The binder covers a mostly greasy surface on its target, an MbcA/ParS/Xre antitoxin family protein from Photobacterium leiognathi (the sequence shown may be one domain of it). Helices supply leucine, isoleucine, valine, phenylalanine and tryptophan side chains, and a scatter of lysine, arginine and aspartate lends charge around them. Loops add a proline-rich stretch and the chain's tail, which ends near a glycine, an aspartate and a phenylalanine. The binder is a nanobody, a single antibody domain that reaches its target mainly through three loops, CDR1, CDR2 and CDR3. Structures and outcomes alike are computed here; nothing is measured.

Target sequence: MYMNIEYTQKNIRELGLDIFGDEVLFQKWLQTPIPALAGKTPNELCNTKDGRIQVWHVLSAIRYGDFS

Starting nanobody: QVQLQQSGGGLVQAGGSLRLSCAASGRTFYIVTVGWFRQAPGKEREFVGGILWASGGTTYADSVRGRFTISRDDAKATVYLQMNSLKPEDTAVYYCATLSFDLRSPSSLLRVIWGQGTQVTVSS

The predicted pose of the binder on its target:
């Protein structure tokens, strides 16, 4: 069965904590301007579904070795 | 600053095994991930596999899944790439890289540091 991904703030948080392993590090990342997000912070993008999709893709890239 | 010291590599016959090491040293940074990459002559660098430092979760490229295994030794701050059932197409320069977070900086920059690379040659 293929799992459907819901791009919720909760699911982003769970992925981020799995990657960073630390709440403080994840919160710092959420506040960091990211070039792959056109210089916006993940926090400011997470208020909309489209923004959360972009944040999810950046986190997924980190997990799969695309360190941009 | 995190510095990476790679070791291992060399010439091995097809079907053989080799273990690469990537030792992290330096000042207090939090390593987020360590990735292994390879670049064959005339080809673009490609992802081989990676490990999330906190959870130990691993990810592998399809071309090496089931043959390569990534592990870590927390006490030595070292990541290993165990390469089994090697094929001539695995011949490449292998690089490790870290993605780490500098908690001392107010900007909290996420940094990528690359190892120098090591040659792996698999003869048929």
């Amino acid at each position: 069965m293929y799992m459907n991904i819901e791009y919720t703030q909760k699911n982003i948080r769970e992925l981020g904590l799995d990657i960073f392993g630390d709440e403080v590090l994840f919160q710092k990342w959420l506040q960091t301007p990211i070039p792959a997000l056109a210089g916006k912070t993940p926090n400011e993008l997470c208020n909309t579904k489209d923004g959360r999709i972009q944040v999810w893709h950046v986190l997924s890239a980190i997990r799969y070795g695309d360190f941009s | 600053q995190v510095q990476l010291q790679q070791s291992g590599g060399g010439l091995v016959q097809a079907g053989g095994s080799l273990r690469l090491s990537c030792a992290a040293s330096g000042r207090t940074f939090y390593i987020v991930t360590v990735g292994w990459f390879r670049q064959a002559p005339g080809k673009e660098r490609e992802f081989v596999g990676g490990i999330l430092w906190a959870s130990g979760g691993t990810t592998y490229a399809d071309s090496v899944r089931g043959r390569f295994t990534i592990s870590r030794d927390d006490a030595k701050a070292t990541v290993y790439l165990q390469m089994n059932s090697l094929k001539p197409e695995d011949t490449a320069v292998y690089y490790c890289a870290t993605l780490s977070f500098d908690l001392r900086s107010p900007s909290s920059l996420l940094r990528v540091i690359w190892g120098q690379g090591t040659q792996v040659t698999v003869s048929s």

Numbering runs sequentially along each chain. In the starting model, CDR3 lies over target Leu25, Lys28 and Trp29 and also reaches Ile62 and Phe67. CDR1 meets Ile19, Phe20 and Leu25, CDR2 meets Ile19, Gly21 and Tyr64, and framework residues Phe37 and Phe47 rest against the tail. Each variant below is compared with the incumbent, the best design so far.

## Variant 1: Phe101Ala

This CDR3 mutation comes out ahead of the starting design in the prediction, and becomes the incumbent. Phe101 lies against target Leu25, Lys28 and Trp29; Ala101 keeps only Leu25. Binder Leu109 now covers all three target residues, while Ser108 loses its hydrogen bond to Lys28. Perhaps the smaller side chain leaves Leu109 room to settle.

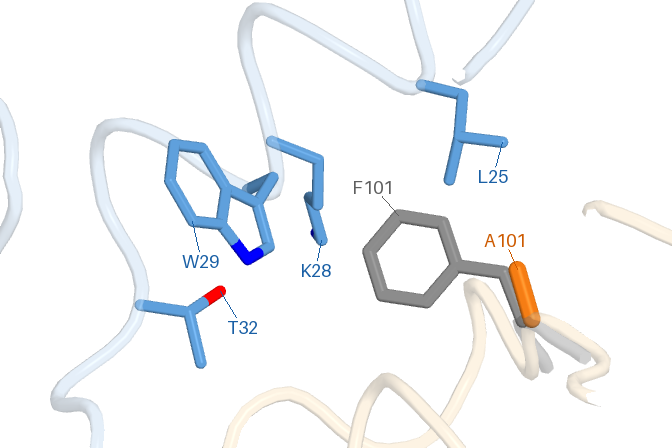
Close-up of Phe101Ala, with the old side chain gray, the new one orange and target residues Leu25, Lys28, Trp29 and Thr32 blue. Here and below, any dashes link polar atoms that lie close in one sampled model; the description keeps to bonds found in a majority of the models.

## Variant 2: Leu103Pro

Proline at CDR3 position 103 comes out behind in the prediction, so the incumbent stays. Leu103 rests on target Leu25 and Lys28. The variant's own placement is too uncertain to read new contacts from. A likely factor is the loss of a greasy side chain beside Leu25, though proline also stiffens the loop.

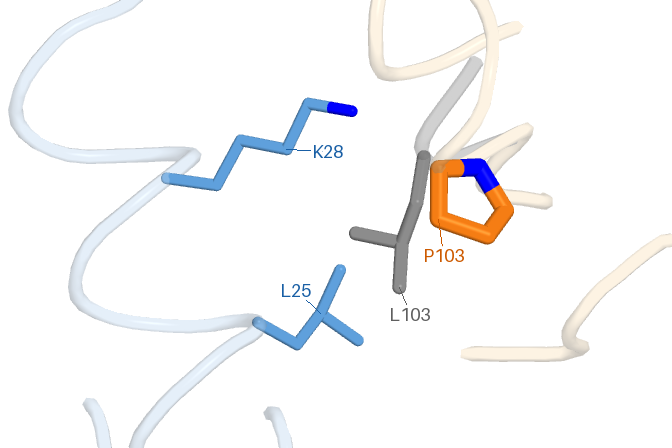
Close-up of Leu103Pro beside target residues Leu25 and Lys28.

## Variant 3: Leu109Glu

Putting a negative charge at position 109 leaves the variant behind the incumbent in the prediction, and it is dropped. Leu109, in CDR3, sits against target Leu25, Lys28, Trp29 and Thr32. Glu109 might have paired with Lys28, but the model settles on no dependable arrangement. Presumably a charged group is a poor replacement for leucine against Leu25 and Trp29.

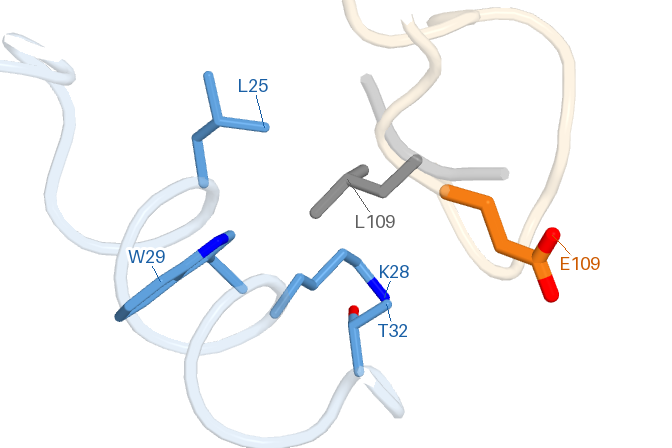
Close-up of Leu109Glu beside target residues Leu25, Lys28, Trp29 and Thr32.

## Variant 4: Leu99Phe

Exchanging one greasy CDR3 side chain for a larger one comes out far behind in the prediction; the incumbent is unchanged. Leu99 packs between target Ile62 and Phe67. Phe99 is hydrophobic too, yet the variant has no reliable pose. The extra bulk of the ring may be more than this spot accepts.

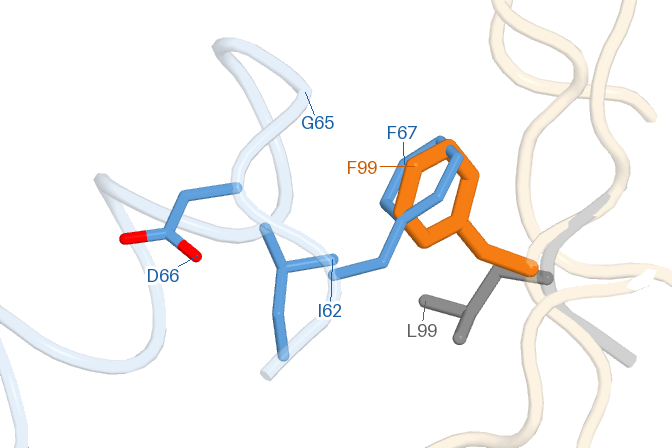
Close-up of Leu99Phe, the variant laid onto the earlier design's pose, with target residues Ile62, Gly65, Asp66 and Phe67.

## Variant 5: Leu110Tyr

Far behind the incumbent is where this CDR3 mutation comes out in the prediction, and it goes no further. Leu110 nestles against target Phe20. With Tyr110 the modelled interface is no longer dependable. Tyrosine is both larger and more polar than leucine, and either property could be the problem.

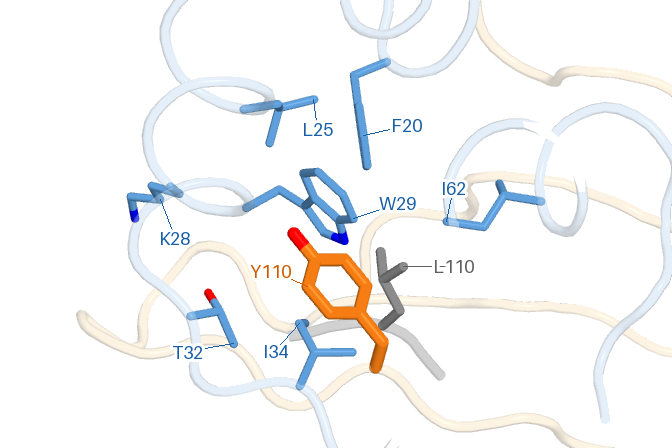
Close-up of Leu110Tyr, with target residues including Phe20, Trp29, Ile34 and Ile62.

## Variant 6: Ala54Asp, Leu99Thr and Leu110Val

Together, these three mutations come out far behind in the prediction, and the incumbent holds. Ala54, in CDR2, touches target Gly21; Leu99 covers Ile62 and Phe67; Leu110 covers Phe20. No trustworthy contacts replace them. Two of the changes trim greasy side chains and the third adds a negative charge near target Asp18, so the cost may be shared, and the variant cannot divide it.

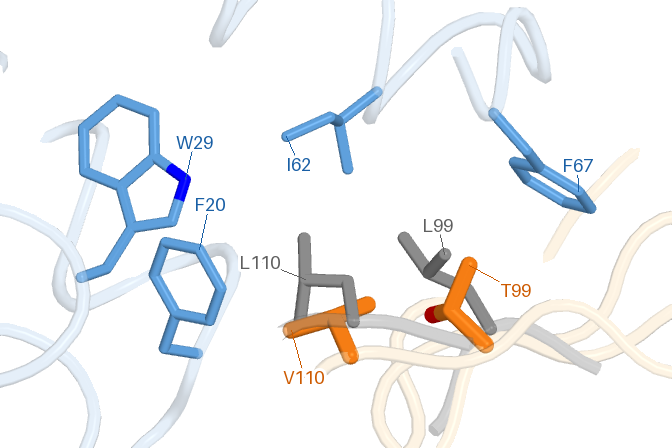
Close-up of Leu110Val and Leu99Thr, the variant laid onto the earlier design's pose, with target residues Phe20, Trp29, Ile62 and Phe67.

## Variant 7: Thr59Trp

Tryptophan at CDR2 position 59 comes out behind in the prediction, leaving the incumbent in place. Thr59 is a small side chain resting on target Tyr64. An aromatic partner for that tyrosine sounds attractive, but the model finds no settled position for the variant. Sheer size is a plausible reason.

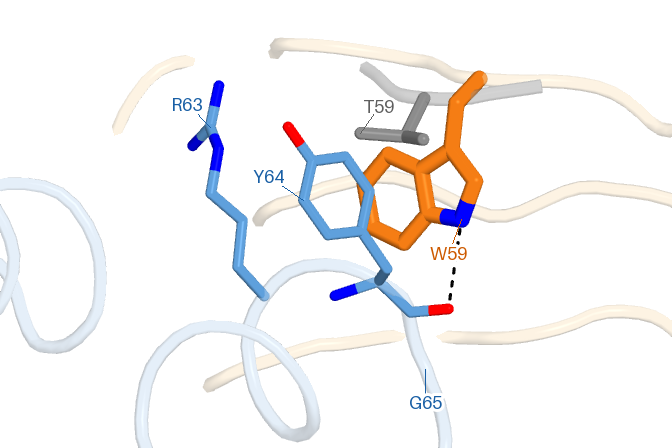
Close-up of Thr59Trp beside target residues Arg63, Tyr64 and Gly65.

## Variant 8: Leu52Lys, Ala54Asn and Thr59Glu

This CDR2 trio comes out level with the incumbent in the prediction, and is not carried forward. Leu52 packs on target Asp18 and Ile19; Lys52 instead forms a salt bridge with Asp18, but also lies near the like-charged Arg63. Asn54 makes only light contact around Gly21, and Glu59 keeps Tyr64. Elsewhere, Ala101 and Leu109 let go of Leu25. The new polar contacts may simply offset the lost greasy ones.

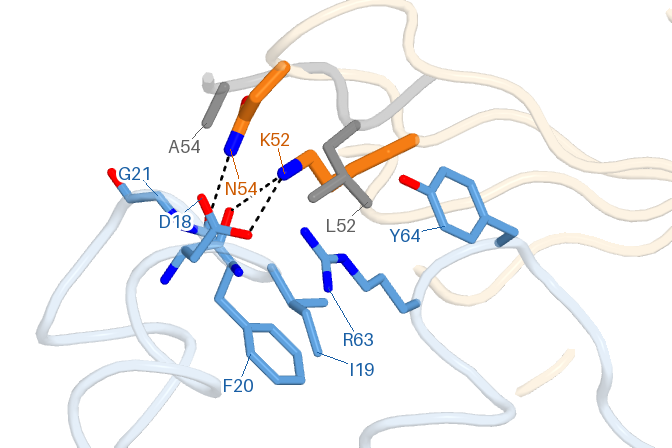
Close-up of Leu52Lys and Ala54Asn, with target residues including Asp18, Ile19, Gly21 and Arg63.

## Variant 9: Leu109Met

Methionine in place of Leu109 comes out behind in the prediction, so the incumbent remains. The leucine touches target Leu25, Lys28, Trp29 and Thr32, and methionine is similarly hydrophobic and close in size. Even so, the variant's pose is unreliable. The contacts do not explain why so mild a change should cost anything.

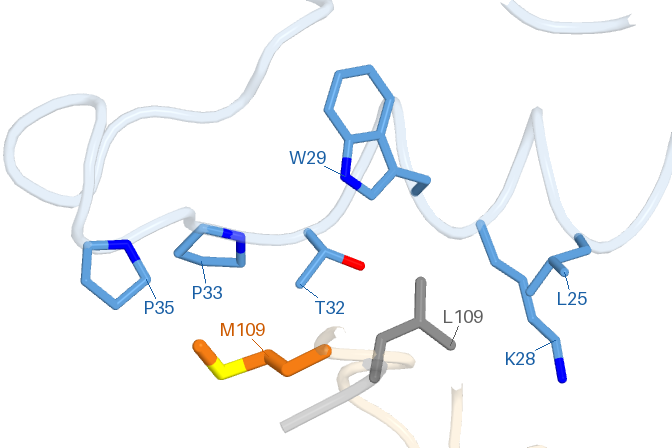
Close-up of Leu109Met, with target residues including Leu25, Lys28, Trp29 and Pro33.

## Variant 10: Thr33Tyr, Leu99Arg and Leu103Phe

With one mutation in CDR1 and two in CDR3, this variant comes out behind in the prediction and is set aside. Thr33 only grazes target Ile62 and Phe67, Leu99 packs firmly on the same pair, and Leu103 covers Leu25 and Lys28. The new arrangement cannot be read with confidence. Placing a charged arginine where leucine met two greasy residues is a likely contributor, but the three effects are not separated.

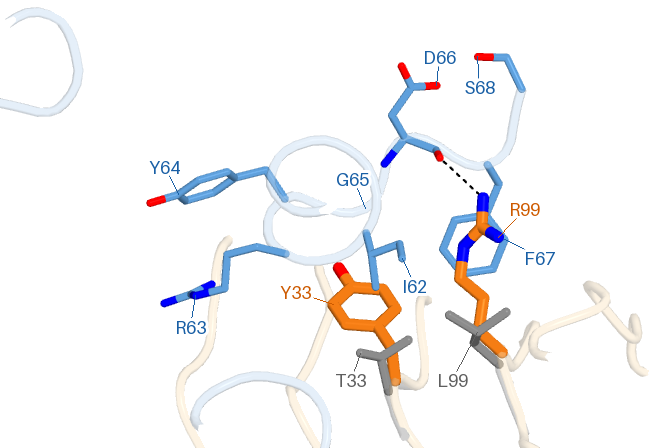
Close-up of Thr33Tyr and Leu99Arg, with target residues including Ile62, Arg63, Gly65 and Phe67.

## Variant 11: Leu103Tyr and Leu110Tyr

Two tyrosines in CDR3 come out behind the incumbent in the prediction, which therefore stands. Leu103 lies on target Leu25 and Lys28, and Leu110 on Phe20. Neither tyrosine gets a dependable placement. Added bulk and polarity at position 110 may again be at fault, though position 103 changes at the same time.

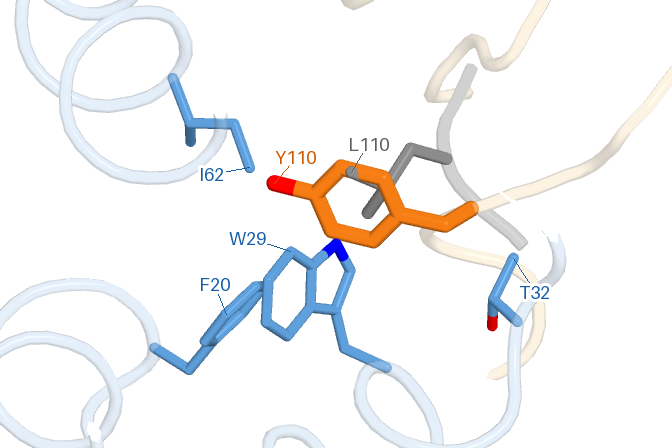
Close-up of Leu110Tyr beside target residues Phe20, Trp29, Thr32 and Ile62.

## Variant 12: Gly35Asn

Nothing separates this CDR1 mutation from the incumbent in the prediction, and the incumbent is kept. Gly35 grazes target Phe67. Asn35 reaches a little further, to Ile62, Arg63 and Gly65 as well, but every touch is light. Tyr30 also picks up Asp22. Contacts this faint would be expected to change little.

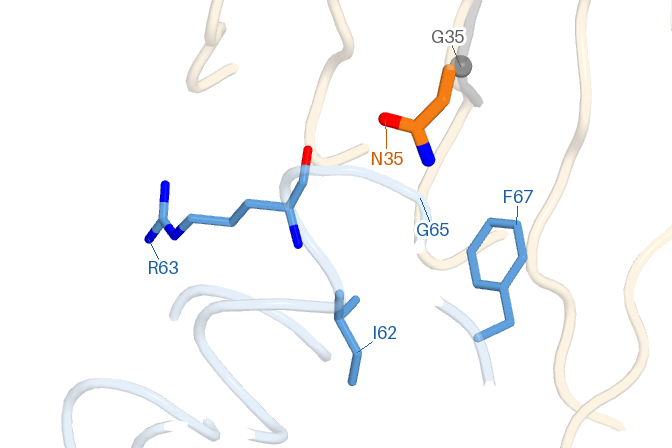
Close-up of Gly35Asn beside target residues Ile62, Arg63, Gly65 and Phe67.

## Variant 13: Thr33Lys and Ser108Gly

This pair, one mutation in CDR1 and one in CDR3, comes out ahead in the prediction and becomes the incumbent. Thr33 has only light contact with target Ile62 and Phe67. The longer Lys33 hydrogen-bonds to the backbone of Ile62 and Gly65 and packs on Phe67. Ser108 has no steady partner, whereas Gly108 makes a backbone hydrogen bond to Thr32. Some packing is lost, including Leu52 on Ile19. Lysine's reach probably helps, but the two mutations share the credit.

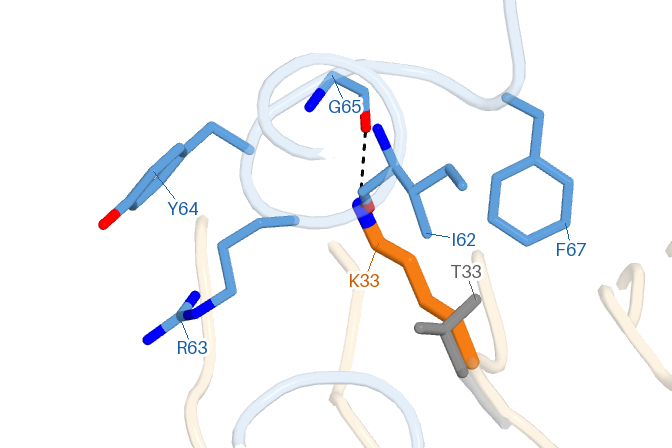
Close-up of Thr33Lys beside target residues Ile62, Arg63, Tyr64, Gly65 and Phe67.

## Variant 14: Lys33Gly and Ser107Gln

Glycine at 33 with glutamine at 107 comes out behind in the prediction, and the incumbent is retained. Lys33 gives up its hydrogen bonds to the target backbone, and Gly33 merely brushes Phe67. In CDR3, Gln107 still grazes Lys28, as Ser107 did, but no longer Thr32. Tyr30 and Val32 also loosen from the helices. Removing lysine's side chain is the likelier cause, though not an isolated one.

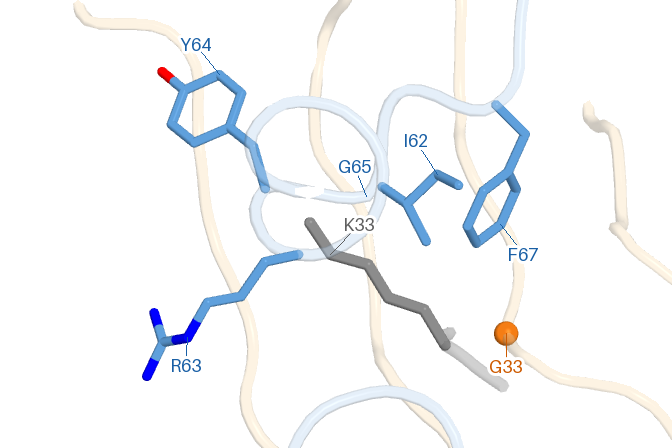
Close-up of Lys33Gly beside target residues Ile62, Arg63, Tyr64, Gly65 and Phe67.

## Variant 15: Tyr30Thr, Ala101Asn and Gly108Ser

These three mutations come out far behind the incumbent in the prediction and are not kept. Thr30, in CDR1, holds target Leu25 but loses Tyr30's contacts with Phe20 and Asp22. Asn101 still touches Leu25. Ser108 keeps the backbone hydrogen bond to Thr32 and adds packing on Lys28 and Trp29, while Ser55 gains a hydrogen bond to Asp18. So large a drop is not explained by these contacts.

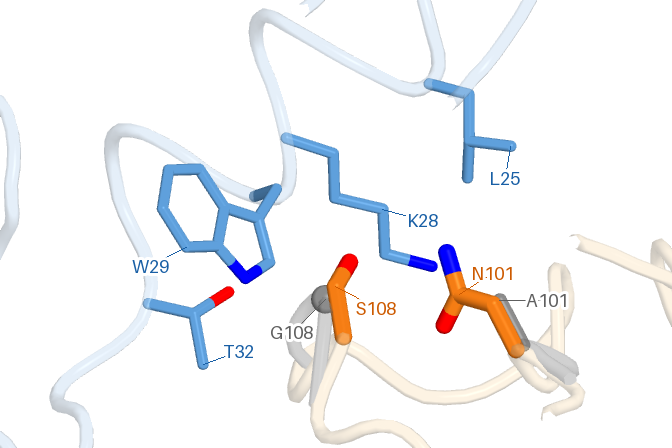
Close-up of Gly108Ser and Ala101Asn beside target residues Leu25, Lys28, Trp29 and Thr32.

## Variant 16: Tyr30Gly

Stripping the side chain from CDR1 position 30 comes out ahead in the prediction, and this variant is the new incumbent. Tyr30 hydrogen-bonds to the backbone of target Phe20 and packs on Phe20, Asp22 and Leu25; Gly30 hardly meets Leu25. In exchange, CDR2 engages more: Leu52 packs on Asp18, Ala54 on Gly21, and Ser55 hydrogen-bonds to Asp18. Removing the bulky ring may let CDR2 sit closer.

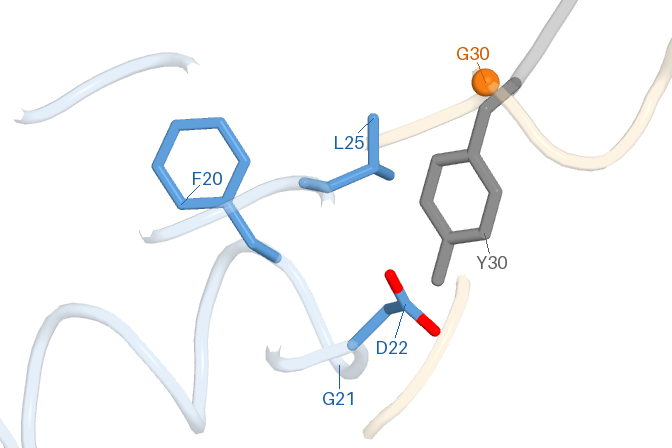
Close-up of Tyr30Gly beside target residues Phe20, Gly21, Asp22 and Leu25.

## Variant 17: Phe29Trp, Ala101Met and Leu103Pro

One CDR1 and two CDR3 mutations together come out ahead in the prediction and replace the incumbent. Phe29 has no steady partner; Trp29 hydrogen-bonds to target Asp22 and packs on Asp22, Val24 and Leu25. Met101 spreads over Phe20, Leu25, Lys28 and Trp29, where Ala101 only grazes Leu25. Pro103 makes a backbone hydrogen bond to Lys28. Larger hydrophobic side chains suit this greasy patch, a plausible reason for the gain, but no single mutation can claim it.

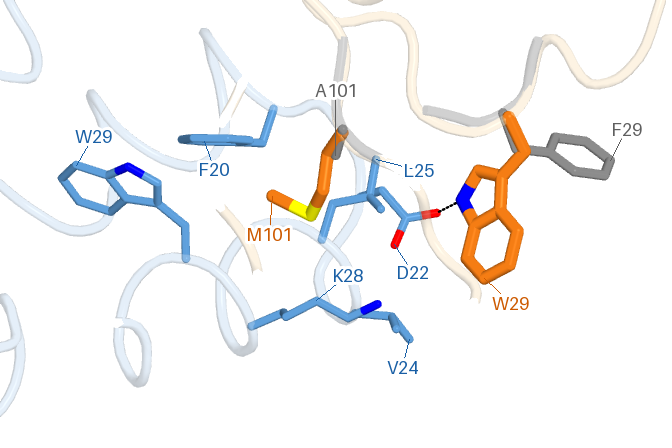
Close-up of Ala101Met and Phe29Trp, with target residues including Phe20, Asp22, Leu25 and Trp29.

## The final design

The last variant is the best overall, and comes out far ahead of the starting design in the prediction. It carries Phe29Trp, Tyr30Gly, Thr33Lys, Phe101Met, Leu103Pro and Ser108Gly.

Final nanobody: QVQLQQSGGGLVQAGGSLRLSCAASGRTWGIVKVGWFRQAPGKEREFVGGILWASGGTTYADSVRGRFTISRDDAKATVYLQMNSLKPEDTAVYYCATLSMDPRSPSGLLRVIWGQGTQVTVSS

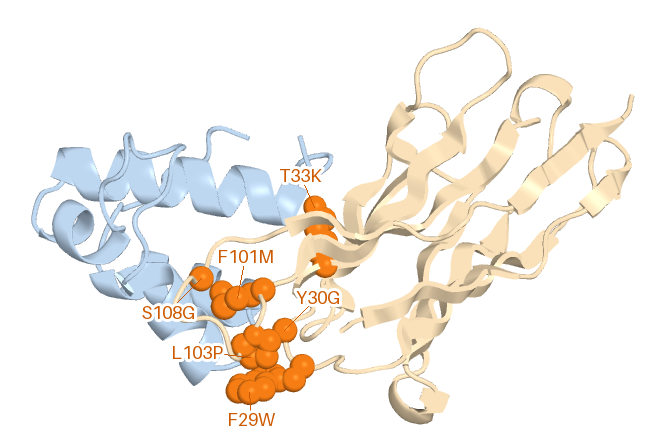
The whole final complex, target pale blue and binder pale orange, with side chains that differ from the start as orange spheres.

## What this target wants from a binder

The predictions favor a greasy core with a few well-placed polar contacts. In CDR3, leucine is the best choice tried at 99, 109 and 110, facing target Phe67, the Thr32 to Ile34 loop, and Phe20 with Ile62. Phenylalanine at 99, tyrosine at 110, and glutamate or methionine at 109 each fare worse alone. Position 101 does better with alanine than phenylalanine, and methionine works there alongside Trp29 and Pro103. Proline at 103 falls behind alone yet belongs to the winning trio, so its value seems to depend on its surroundings.

In CDR1, the predictions favor a large aromatic at 29, glycine at 30 and a long, positively charged lysine at 33, with the evidence for 29 and 33 coming from combined mutations. In CDR2, leucine at 52, a small residue at 54 and serine at 55 serve the Asp18 to Gly21 stretch, and tryptophan at 59 is best avoided. Framework Phe37 and Phe47 support the tail near Asp66. Above all, the predictions advise against adding bulk or charge where a leucine already fits.